# Nanobody substitutions at a site on a Pentapetalae Gag-pol polyprotein

A surface that mixes exposed strand backbone, nonpolar patches and charges of both signs asks a binder to satisfy hydrogen bonding, packing and electrostatics at once. This was the problem posed to a 118-residue nanobody by a sequence from a Pentapetalae Gag-pol polyprotein, possibly a single domain of it. All structures and outcomes below came from computer prediction, and none was measured in an experiment.

Target sequence: MVAYLRSMNIKTWKSVLFGWTPPQRTLPDGTLIEKPEMEWTVKEREASMENSKALDAIRGCVNINVDILIRTCASAKEAWETLACVFEGTPKA

Starting nanobody: QVQLVESGGGLVQAGGSLRLSCAASGSPFEIYHMGWYRQAPGKQRDFLAVITIYDVTTYADSVKGRFTISRDNAKNTAYLQMNSLKVEDTAVYYCAAALRGATTFSYWGQGTQVTVSS

Here is the predicted structure of the unmutated complex.
């Protein structure tokens, strides 16, 4: 897994390290809300694509039993951290 | 957690310009949305501008076209360029930060006074 993930470019790996959340916009009172995908800028779409690449890479490295634990993660960082917990506590099952 | 320090406030004549700076420390700057607010005496704190982690900007109608927010992630600093200043712009100006995904700004600087004379 680590060797495959090291083949990712720096932008993709940074999405694992720093994480990703859905793009936000600001209401007139300063409140931050998620914005519809149709309103995403090029830069925001690129960040989402880099997160998706990282998620695909992580999911490509694990078997089906482990994939079940991370398949609903929206963030590559969340998936990576979940796997770190699994490897640290190797199951006896 | 991020700590914020504003600078650049002062006295300026109406029609003039000022540039405020907000230096951030103690946390990775690039994961925070940055905003500017102001508070005149006896009034509520007003939203002015935000720049997101992806450099998308939003402005309050009262300052649109006159104020410009920017950020420099290499310097951990946000800026507010204020042009065509009016007496009504007199207030304490606050820099604010929100962790991405948050709904509100939770981190605030001490404020810097801007006074616009006629």
């Amino acid at each position: 897994m680590v060797a495959y993930l090291r083949s990712m470019n720096i932008k993709t790996w940074k999405s694992v390290l720093f994480g990703w959340t859905p793009p936000q916009r600001t209401l007139p009172d300063g409140t931050l809300i998620e914005k519809p995908e149709m309103e995403w800028t090029v830069k925001e779409r690129e960040a989402s694509m880099e997160n998706s690449k990282a998620l695909d890479a992580i999911r490509g490295c694990v078997n089906i039993n482990v994939d079940i634990l991370i398949r609903t993660c929206a963030s590559a960082k969340e998936a990576w951290e979940t796997l770190a917990c699994v490897f640290e506590g190797t199951p006896k099952a | 957690q991020v700590q914020l320090v504003e600078s650049g406030g002062g006295l300026v004549q109406a029609g003039g310009s000022l540039r405020l700076s907000c230096a951030a420390s103690g946390s990775p700057f690039e994961i925070y949305h940055m905003g500017w607010y102001r508070q005149a005496p006896g009034k509520q704190r007003d939203f002015l501008a935000v720049i997101t982690i992806y450099d998308v900007t939003t402005y309050a109608d009262s300052v649109k076209g006159r104020f410009t927010i920017s950020r420099d992630n290499a310097k951990n600093t946000a800026y507010l360029q204020m042009n065509s200043l009016k007496v009504e712009d007199t207030a304490v100006y606050y820099c604010a930060a929100a962790l991405r995904g948050a709904t509100t700004f939770s981190y605030w600087g001490q404020g810097t006074q801007v006074t616009v004379s006629s």

Residues were numbered sequentially along each chain, without an antibody numbering scheme. In the starting model, the nanobody's CDR3 formed backbone hydrogen bonds with target strand residues Q24 and L32, while its R100 hydrogen-bonded to the backbone of target F18 and G19. In CDR1, I31 lay against target F18, and H33 met target Q24 and L32. CDR2 reached target T26 and the helix bearing K43, E44 and A47, and framework F47 covered target T26, P28, D29 and G30.

Each round altered the working design, meaning the highest-ranked nanobody up to that point, and was compared with it. All substitutions were in the nanobody.

## Round 1: D55N

D55N was predicted to be severely damaging. In CDR2, D55 had formed a salt bridge with target K43, and the variant could not be placed on the target with confidence. Asparagine is close to aspartate in size but neutral, which suggested that the negative charge mattered here. The starting design was kept.

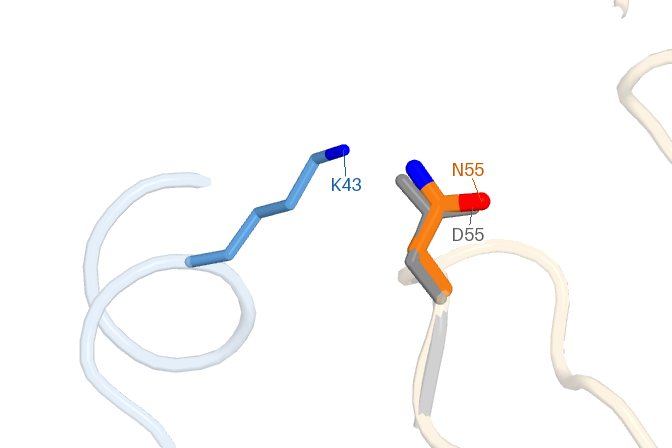
D55N near target K43, laid onto the earlier design's pose, with the old side chain gray, the new one orange and target residues blue. Throughout, dashed lines are the polar contacts of just the one model drawn; the text goes by what most predictions agree on, which may be fewer bonds.

## Round 2: H33V

With H33V, the nanobody ranked far lower. The CDR1 histidine had hydrogen-bonded to target Q24 while resting against target L32. Valine is shorter and has no polar side-chain atoms, so it probably could not fill this double role. No reliable complex emerged, and H33 stayed.

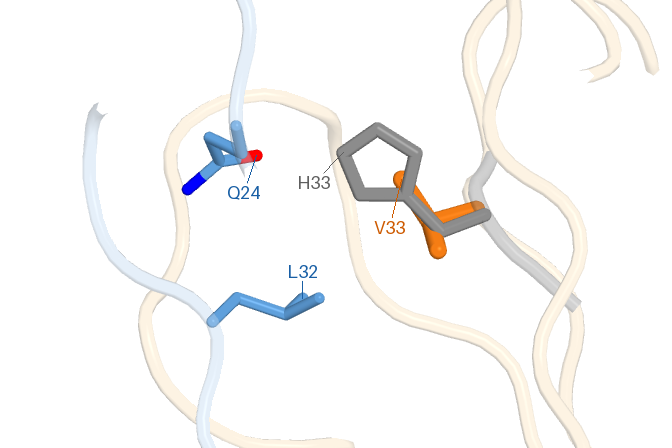
H33V with target Q24 and L32.

## Round 3: Y54E

Y54E ranked lower and was discarded. The CDR2 tyrosine had lain across target K43, E44 and A47, whereas the variant's placement was uncertain. Glutamate gave up a broad aromatic face and would have brought a negative charge near target E44, and either change could have contributed.

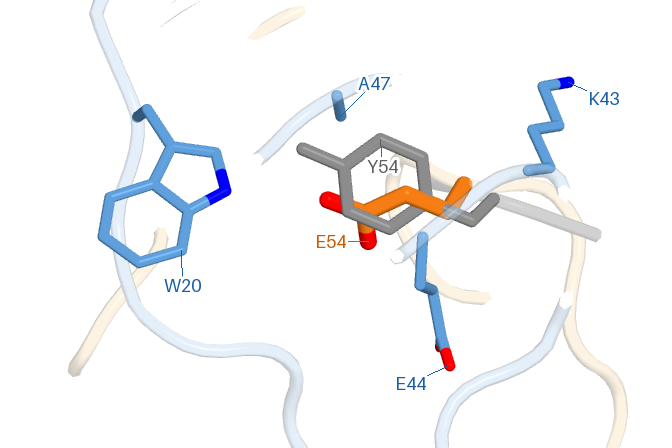
Y54E with target W20, K43, E44 and A47.

## Round 4: T103Q+T104R

The CDR3 pair T103Q+T104R was predicted to be advantageous and became the working design. Q103 kept the main-chain hydrogen bond that threonine had made with target L32, a bond that needs no particular side chain. Neither residue at position 104 touched the target consistently. Elsewhere, nanobody R100 came close to the like charge of target K77. These contacts did not explain the gain, and neither substitution could be credited alone.

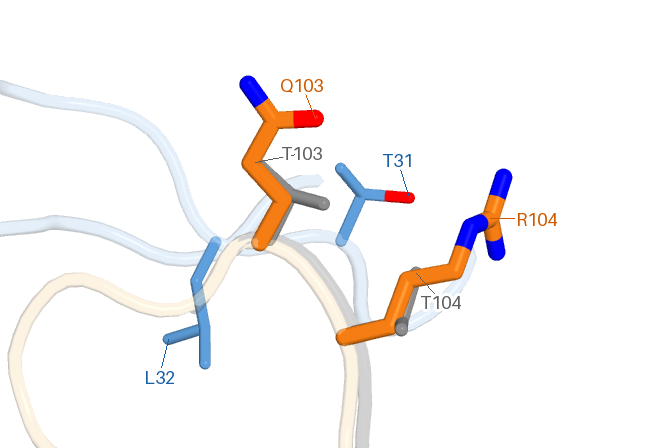
T103Q+T104R beside target T31 and L32.

## Round 5: T58S+Q103R

T58S+Q103R ranked much lower and was not adopted. T58 in CDR2 had rested on target T26, and Q103 had paired with the backbone of target L32. The variant gave no dependable binding geometry. Serine lacks threonine's methyl group and may have weakened the packing, but its effect could not be separated from that of the arginine.

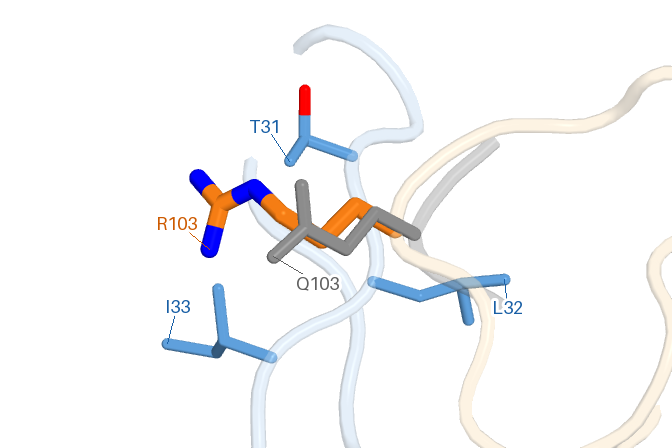
Q103R with target T31, L32 and I33.

## Round 6: V50P

V50P ranked higher and was carried forward. Like valine, proline at this CDR2 position sat against target T26. Around it, nanobody F47 picked up contact with target P28, while T58 drew back from target T26. Nanobody R100 lost its hydrogen bond to target F18 and its packing against G19. The compact, rigid ring may have seated the target strand more favorably, although this mixed exchange of contacts established no cause.

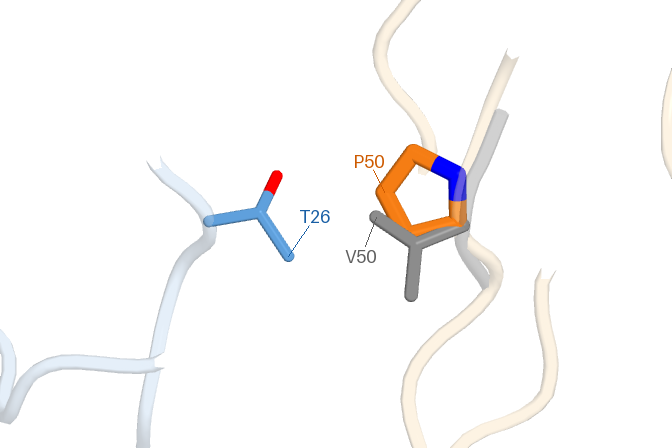
V50P with target T26.

## Round 7: Y54H+A102R+R104I

A large drop in rank followed Y54H+A102R+R104I, and the working design was unchanged. Y54 had covered the target helix, the backbone of A102 had bonded to target Q24, and R104 had only grazed target L32. The variant had no credible docked arrangement. A smaller ring at 54 or added bulk at 102 could have been responsible, but the three changes were not separated.

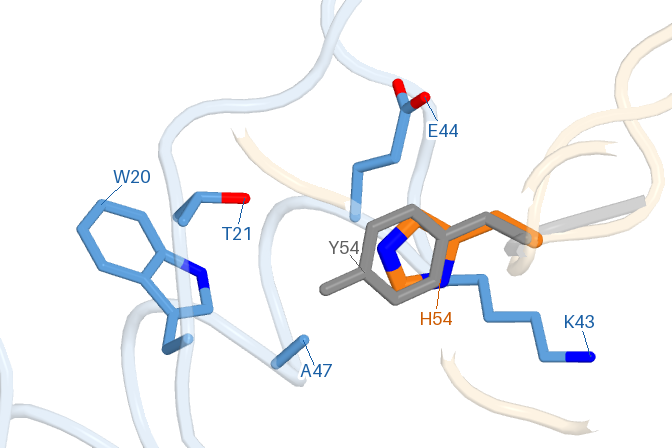
Y54H laid onto the earlier design's pose, with target W20, T21, K43, E44 and A47.

## Round 8: G101R

G101R was predicted to be tolerated, ranking about level with the working design. Arginine kept this CDR3 position's backbone hydrogen bond to target Q24 and added packing against target T21. Nanobody Y54 gained a hydrogen bond to the T21 backbone and contact with target P23, and R100 recovered its bond to target F18. However, nanobody I31 left target F18, and R100 left target W20. The gains and losses apparently balanced, and glycine was retained.

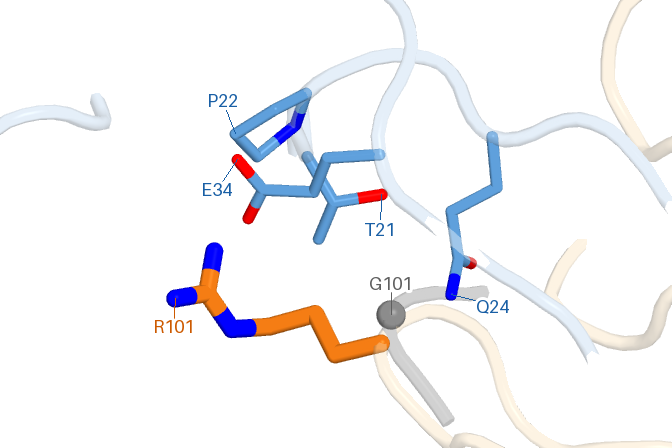
G101R with target T21, P22, Q24 and E34.

## Round 9: P50L+Y54G+A98V

The combination P50L+Y54G+A98V was predicted to be strongly damaging and was set aside. P50 had met target T26, Y54 had lain on the target helix, and A98 in CDR3 had brushed target L32. The variant's position was unresolved. Glycine removed the whole aromatic side chain, a plausible cause given round 3, though the larger residues at 50 and 98 might also have crowded the strands.

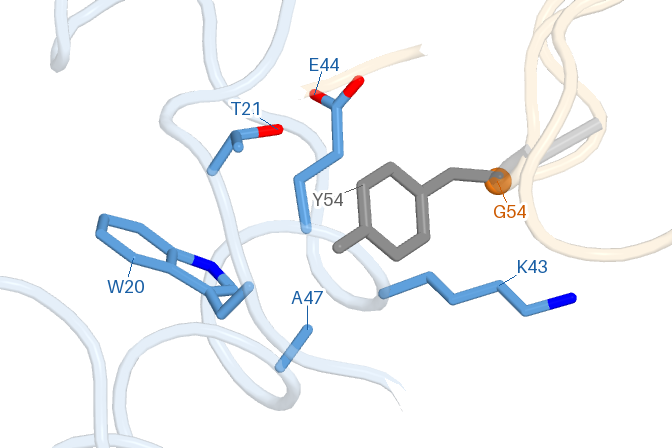
Y54G laid onto the earlier design's pose, with target W20, T21, K43, E44 and A47.

## Round 10: V56S+T58S+Q103R

V56S+T58S+Q103R was predicted to be tolerated, but brought no clear gain and was not kept. In CDR2, V56 had skimmed target K35, T41 and E44, and serine still skimmed K35 and E44. Position 58 stayed at the margin of target T26, and R103 preserved the backbone bond to target L32. Nanobody Y54 gained contact with target P23, F47 lost target P28, and R100 shifted from target W20 toward F18 and G19.

Two of these substitutions had ranked far lower in round 5. T58 had since moved away from target T26, perhaps making its methyl group dispensable, although V56S could also have changed the outcome.

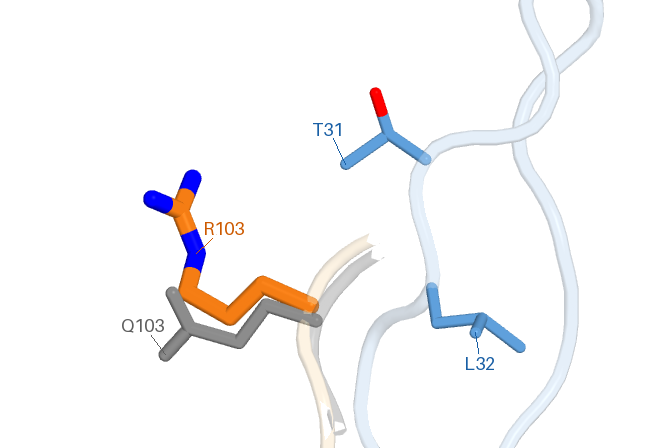
Q103R with target T31 and L32.

## Round 11: I31L+Y54W+A102P

I31L+Y54W+A102P fell far below the working design and was rejected. The original residues had contacted target F18, the target helix and target Q24, respectively, and the variant could not be docked convincingly. Leucine changed the branching at 31, tryptophan enlarged the ring at 54, and proline removed the backbone NH at 102, where the main chain had bonded to Q24. Any of these might have disturbed the fit.

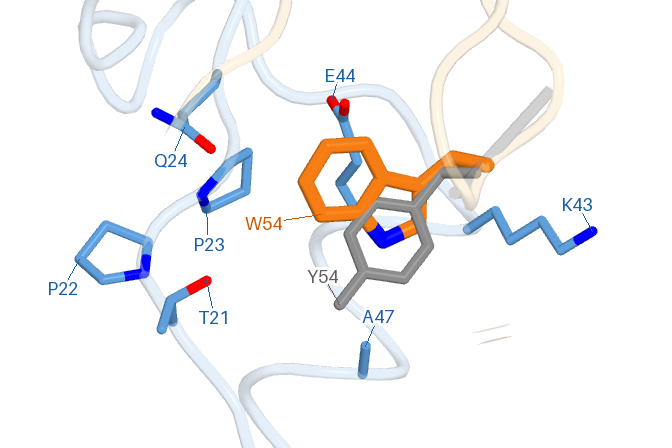
Y54W laid onto the earlier design's pose, with target T21, P22, P23, Q24, K43, E44 and A47.

## Round 12: T52A+Y54T

Severe damage was predicted for T52A+Y54T, so both CDR2 residues were left as they were. T52 had made only slight contact with target Q24, whereas Y54 had spanned target K43, E44 and A47. No trustworthy complex was obtained. Threonine's shorter reach was the likelier explanation, though T52 may have helped shape the loop.

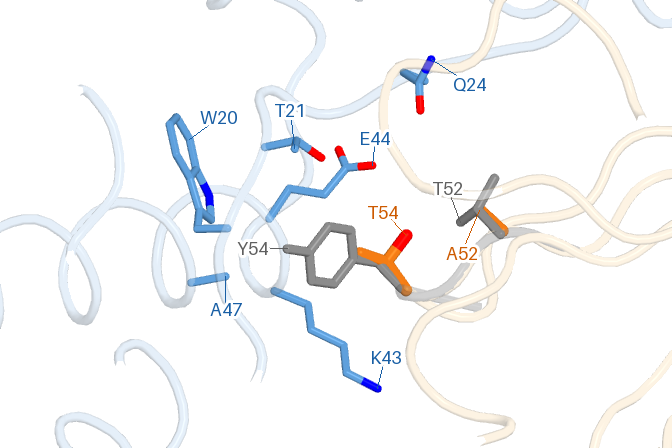
T52A+Y54T laid onto the earlier design's pose, with target W20, T21, Q24, K43, E44 and A47.

## Round 13: P28A+P50M+G101H

P28A+P50M+G101H ranked far lower and was dropped. The nanobody's P28, in CDR1, had no persistent target contact, P50 had adjoined target T26, and G101 had bonded through its backbone to target Q24. The variant's orientation was uncertain. Because position 101 had accepted arginine, bulk there seemed a weaker explanation than the long methionine at 50, but neither was tested alone.

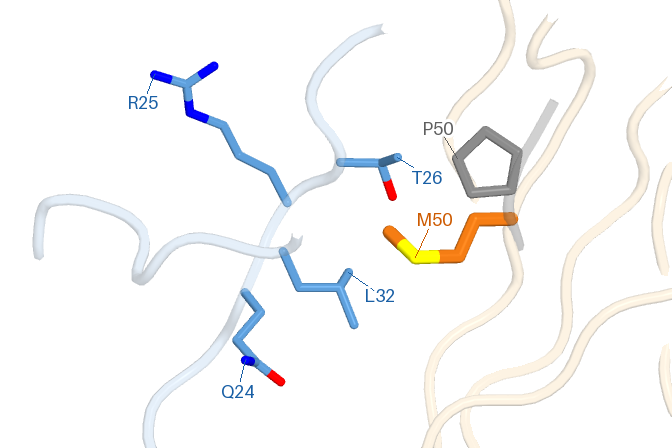
P50M with target Q24, R25, T26 and L32.

## Round 14: P28A+D55N+F105G

P28A+D55N+F105G was predicted to be highly damaging, and the working design stood. Nanobody P28 had lain outside the interface, but D55 had paired with target K43, and F105 in CDR3 had covered target L32. No convincing arrangement was found for the variant. D55N had caused a large drop by itself in round 1, so the cost of removing the phenylalanine ring could not be judged.

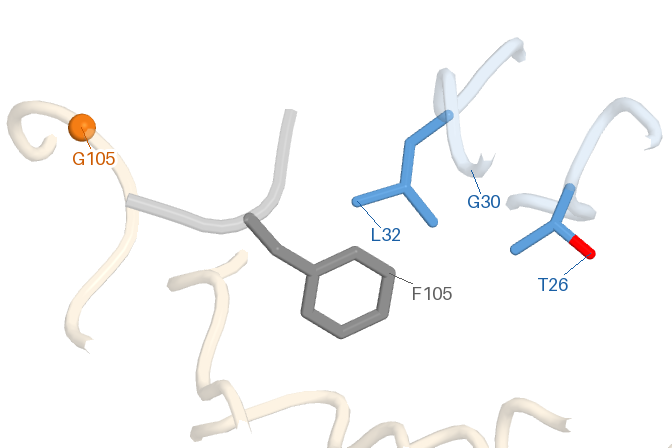
F105G laid onto the earlier design's pose, with target T26, G30 and L32.

## Round 15: P50I+V56L

The nanobody carrying P50I+V56L ranked much lower and was not retained. P50 had fitted against target T26, while V56 had lain at the fringe of target K35, T41 and E44. The variant could not be positioned reliably. Isoleucine may have been too large at 50, where valine and proline had fitted, or leucine may have suited the polar surroundings of 56 poorly.

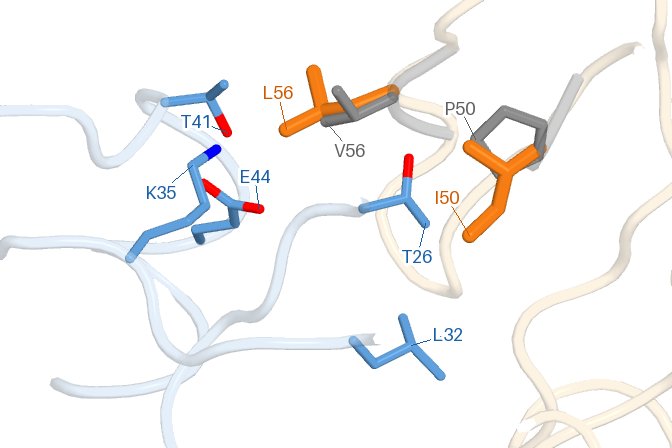
P50I+V56L laid onto the earlier design's pose, with target T26, L32, K35, T41 and E44.

## Round 16: P28N+V56D+G101R

P28N+V56D+G101R was predicted to be advantageous and replaced the working design. Where valine had made only glancing contacts, D56 formed a salt bridge with target K35, despite lying near the like charge of target E44. R101 again kept the backbone bond to target Q24 and lay against target T21, while position 28 remained free of steady contact. Nanobody H33 added packing on target Q24, I53 reached target F18, Y54 bonded to the target T21 backbone, and R100 left target W20.

Since G101R alone had been neutral, the new salt bridge was an attractive explanation. An indirect effect of P28N, or cooperation among the three, remained possible.

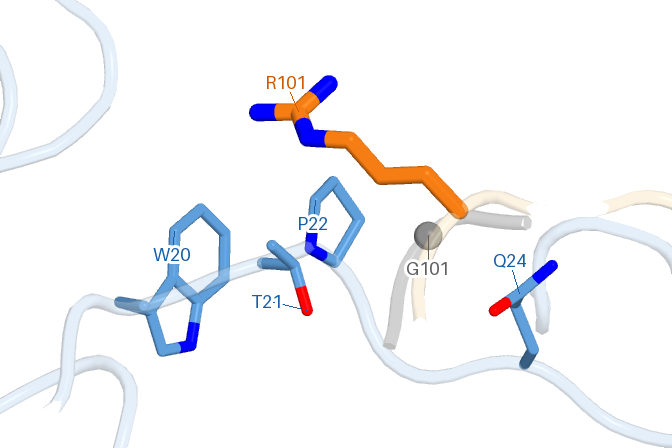
G101R with target W20, T21, P22 and Q24.

## The resulting design and the target's preferences

The best design overall carried P28N+V50P+V56D+G101R+T103Q+T104R. It ranked far higher than the starting nanobody, and its interface was predicted with confidence.

Final nanobody: QVQLVESGGGLVQAGGSLRLSCAASGSNFEIYHMGWYRQAPGKQRDFLAPITIYDDTTYADSVKGRFTISRDNAKNTAYLQMNSLKVEDTAVYYCAAALRRAQRFSYWGQGTQVTVSS

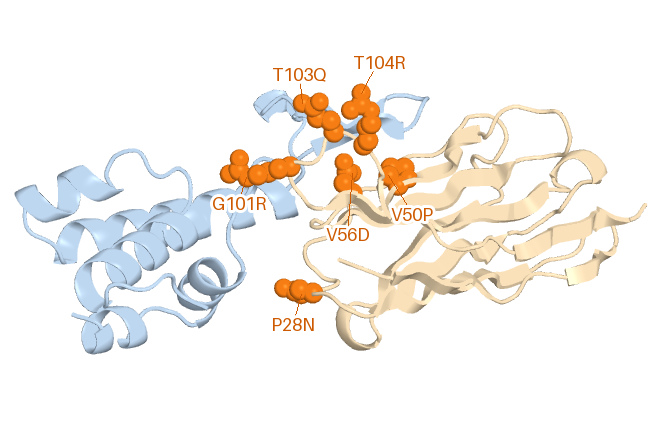
The whole final complex, with the target pale blue, the nanobody pale orange and side chains that differ from the start shown as orange spheres.

The predictions favored a CDR3 whose backbone at 101 to 103 bonded to target Q24 and L32, with some side-chain freedom at 101 and 103. They also favored histidine at 33, able both to bond to target Q24 and to pack, and a compact residue at 50 against target T26, with proline ahead of valine. Nanobody E30, I31 and I53 surrounded target F18, R100 bonded to the target backbone at F18 and G19, F47 covered the target's turn, and F105 met target L32, though none of these was tested individually.

In CDR2, the predictions favored tyrosine at 54 against the target helix and aspartate at 55 opposite target K43. Aspartate at 56, opposite target K35, was supported only in combination. The clearest changes to avoid were neutralizing D55, replacing H33 with valine and replacing Y54 with glutamate. Other replacements of Y54, larger residues at 50 and replacements of A102 also accompanied much lower ranks, but always alongside further substitutions.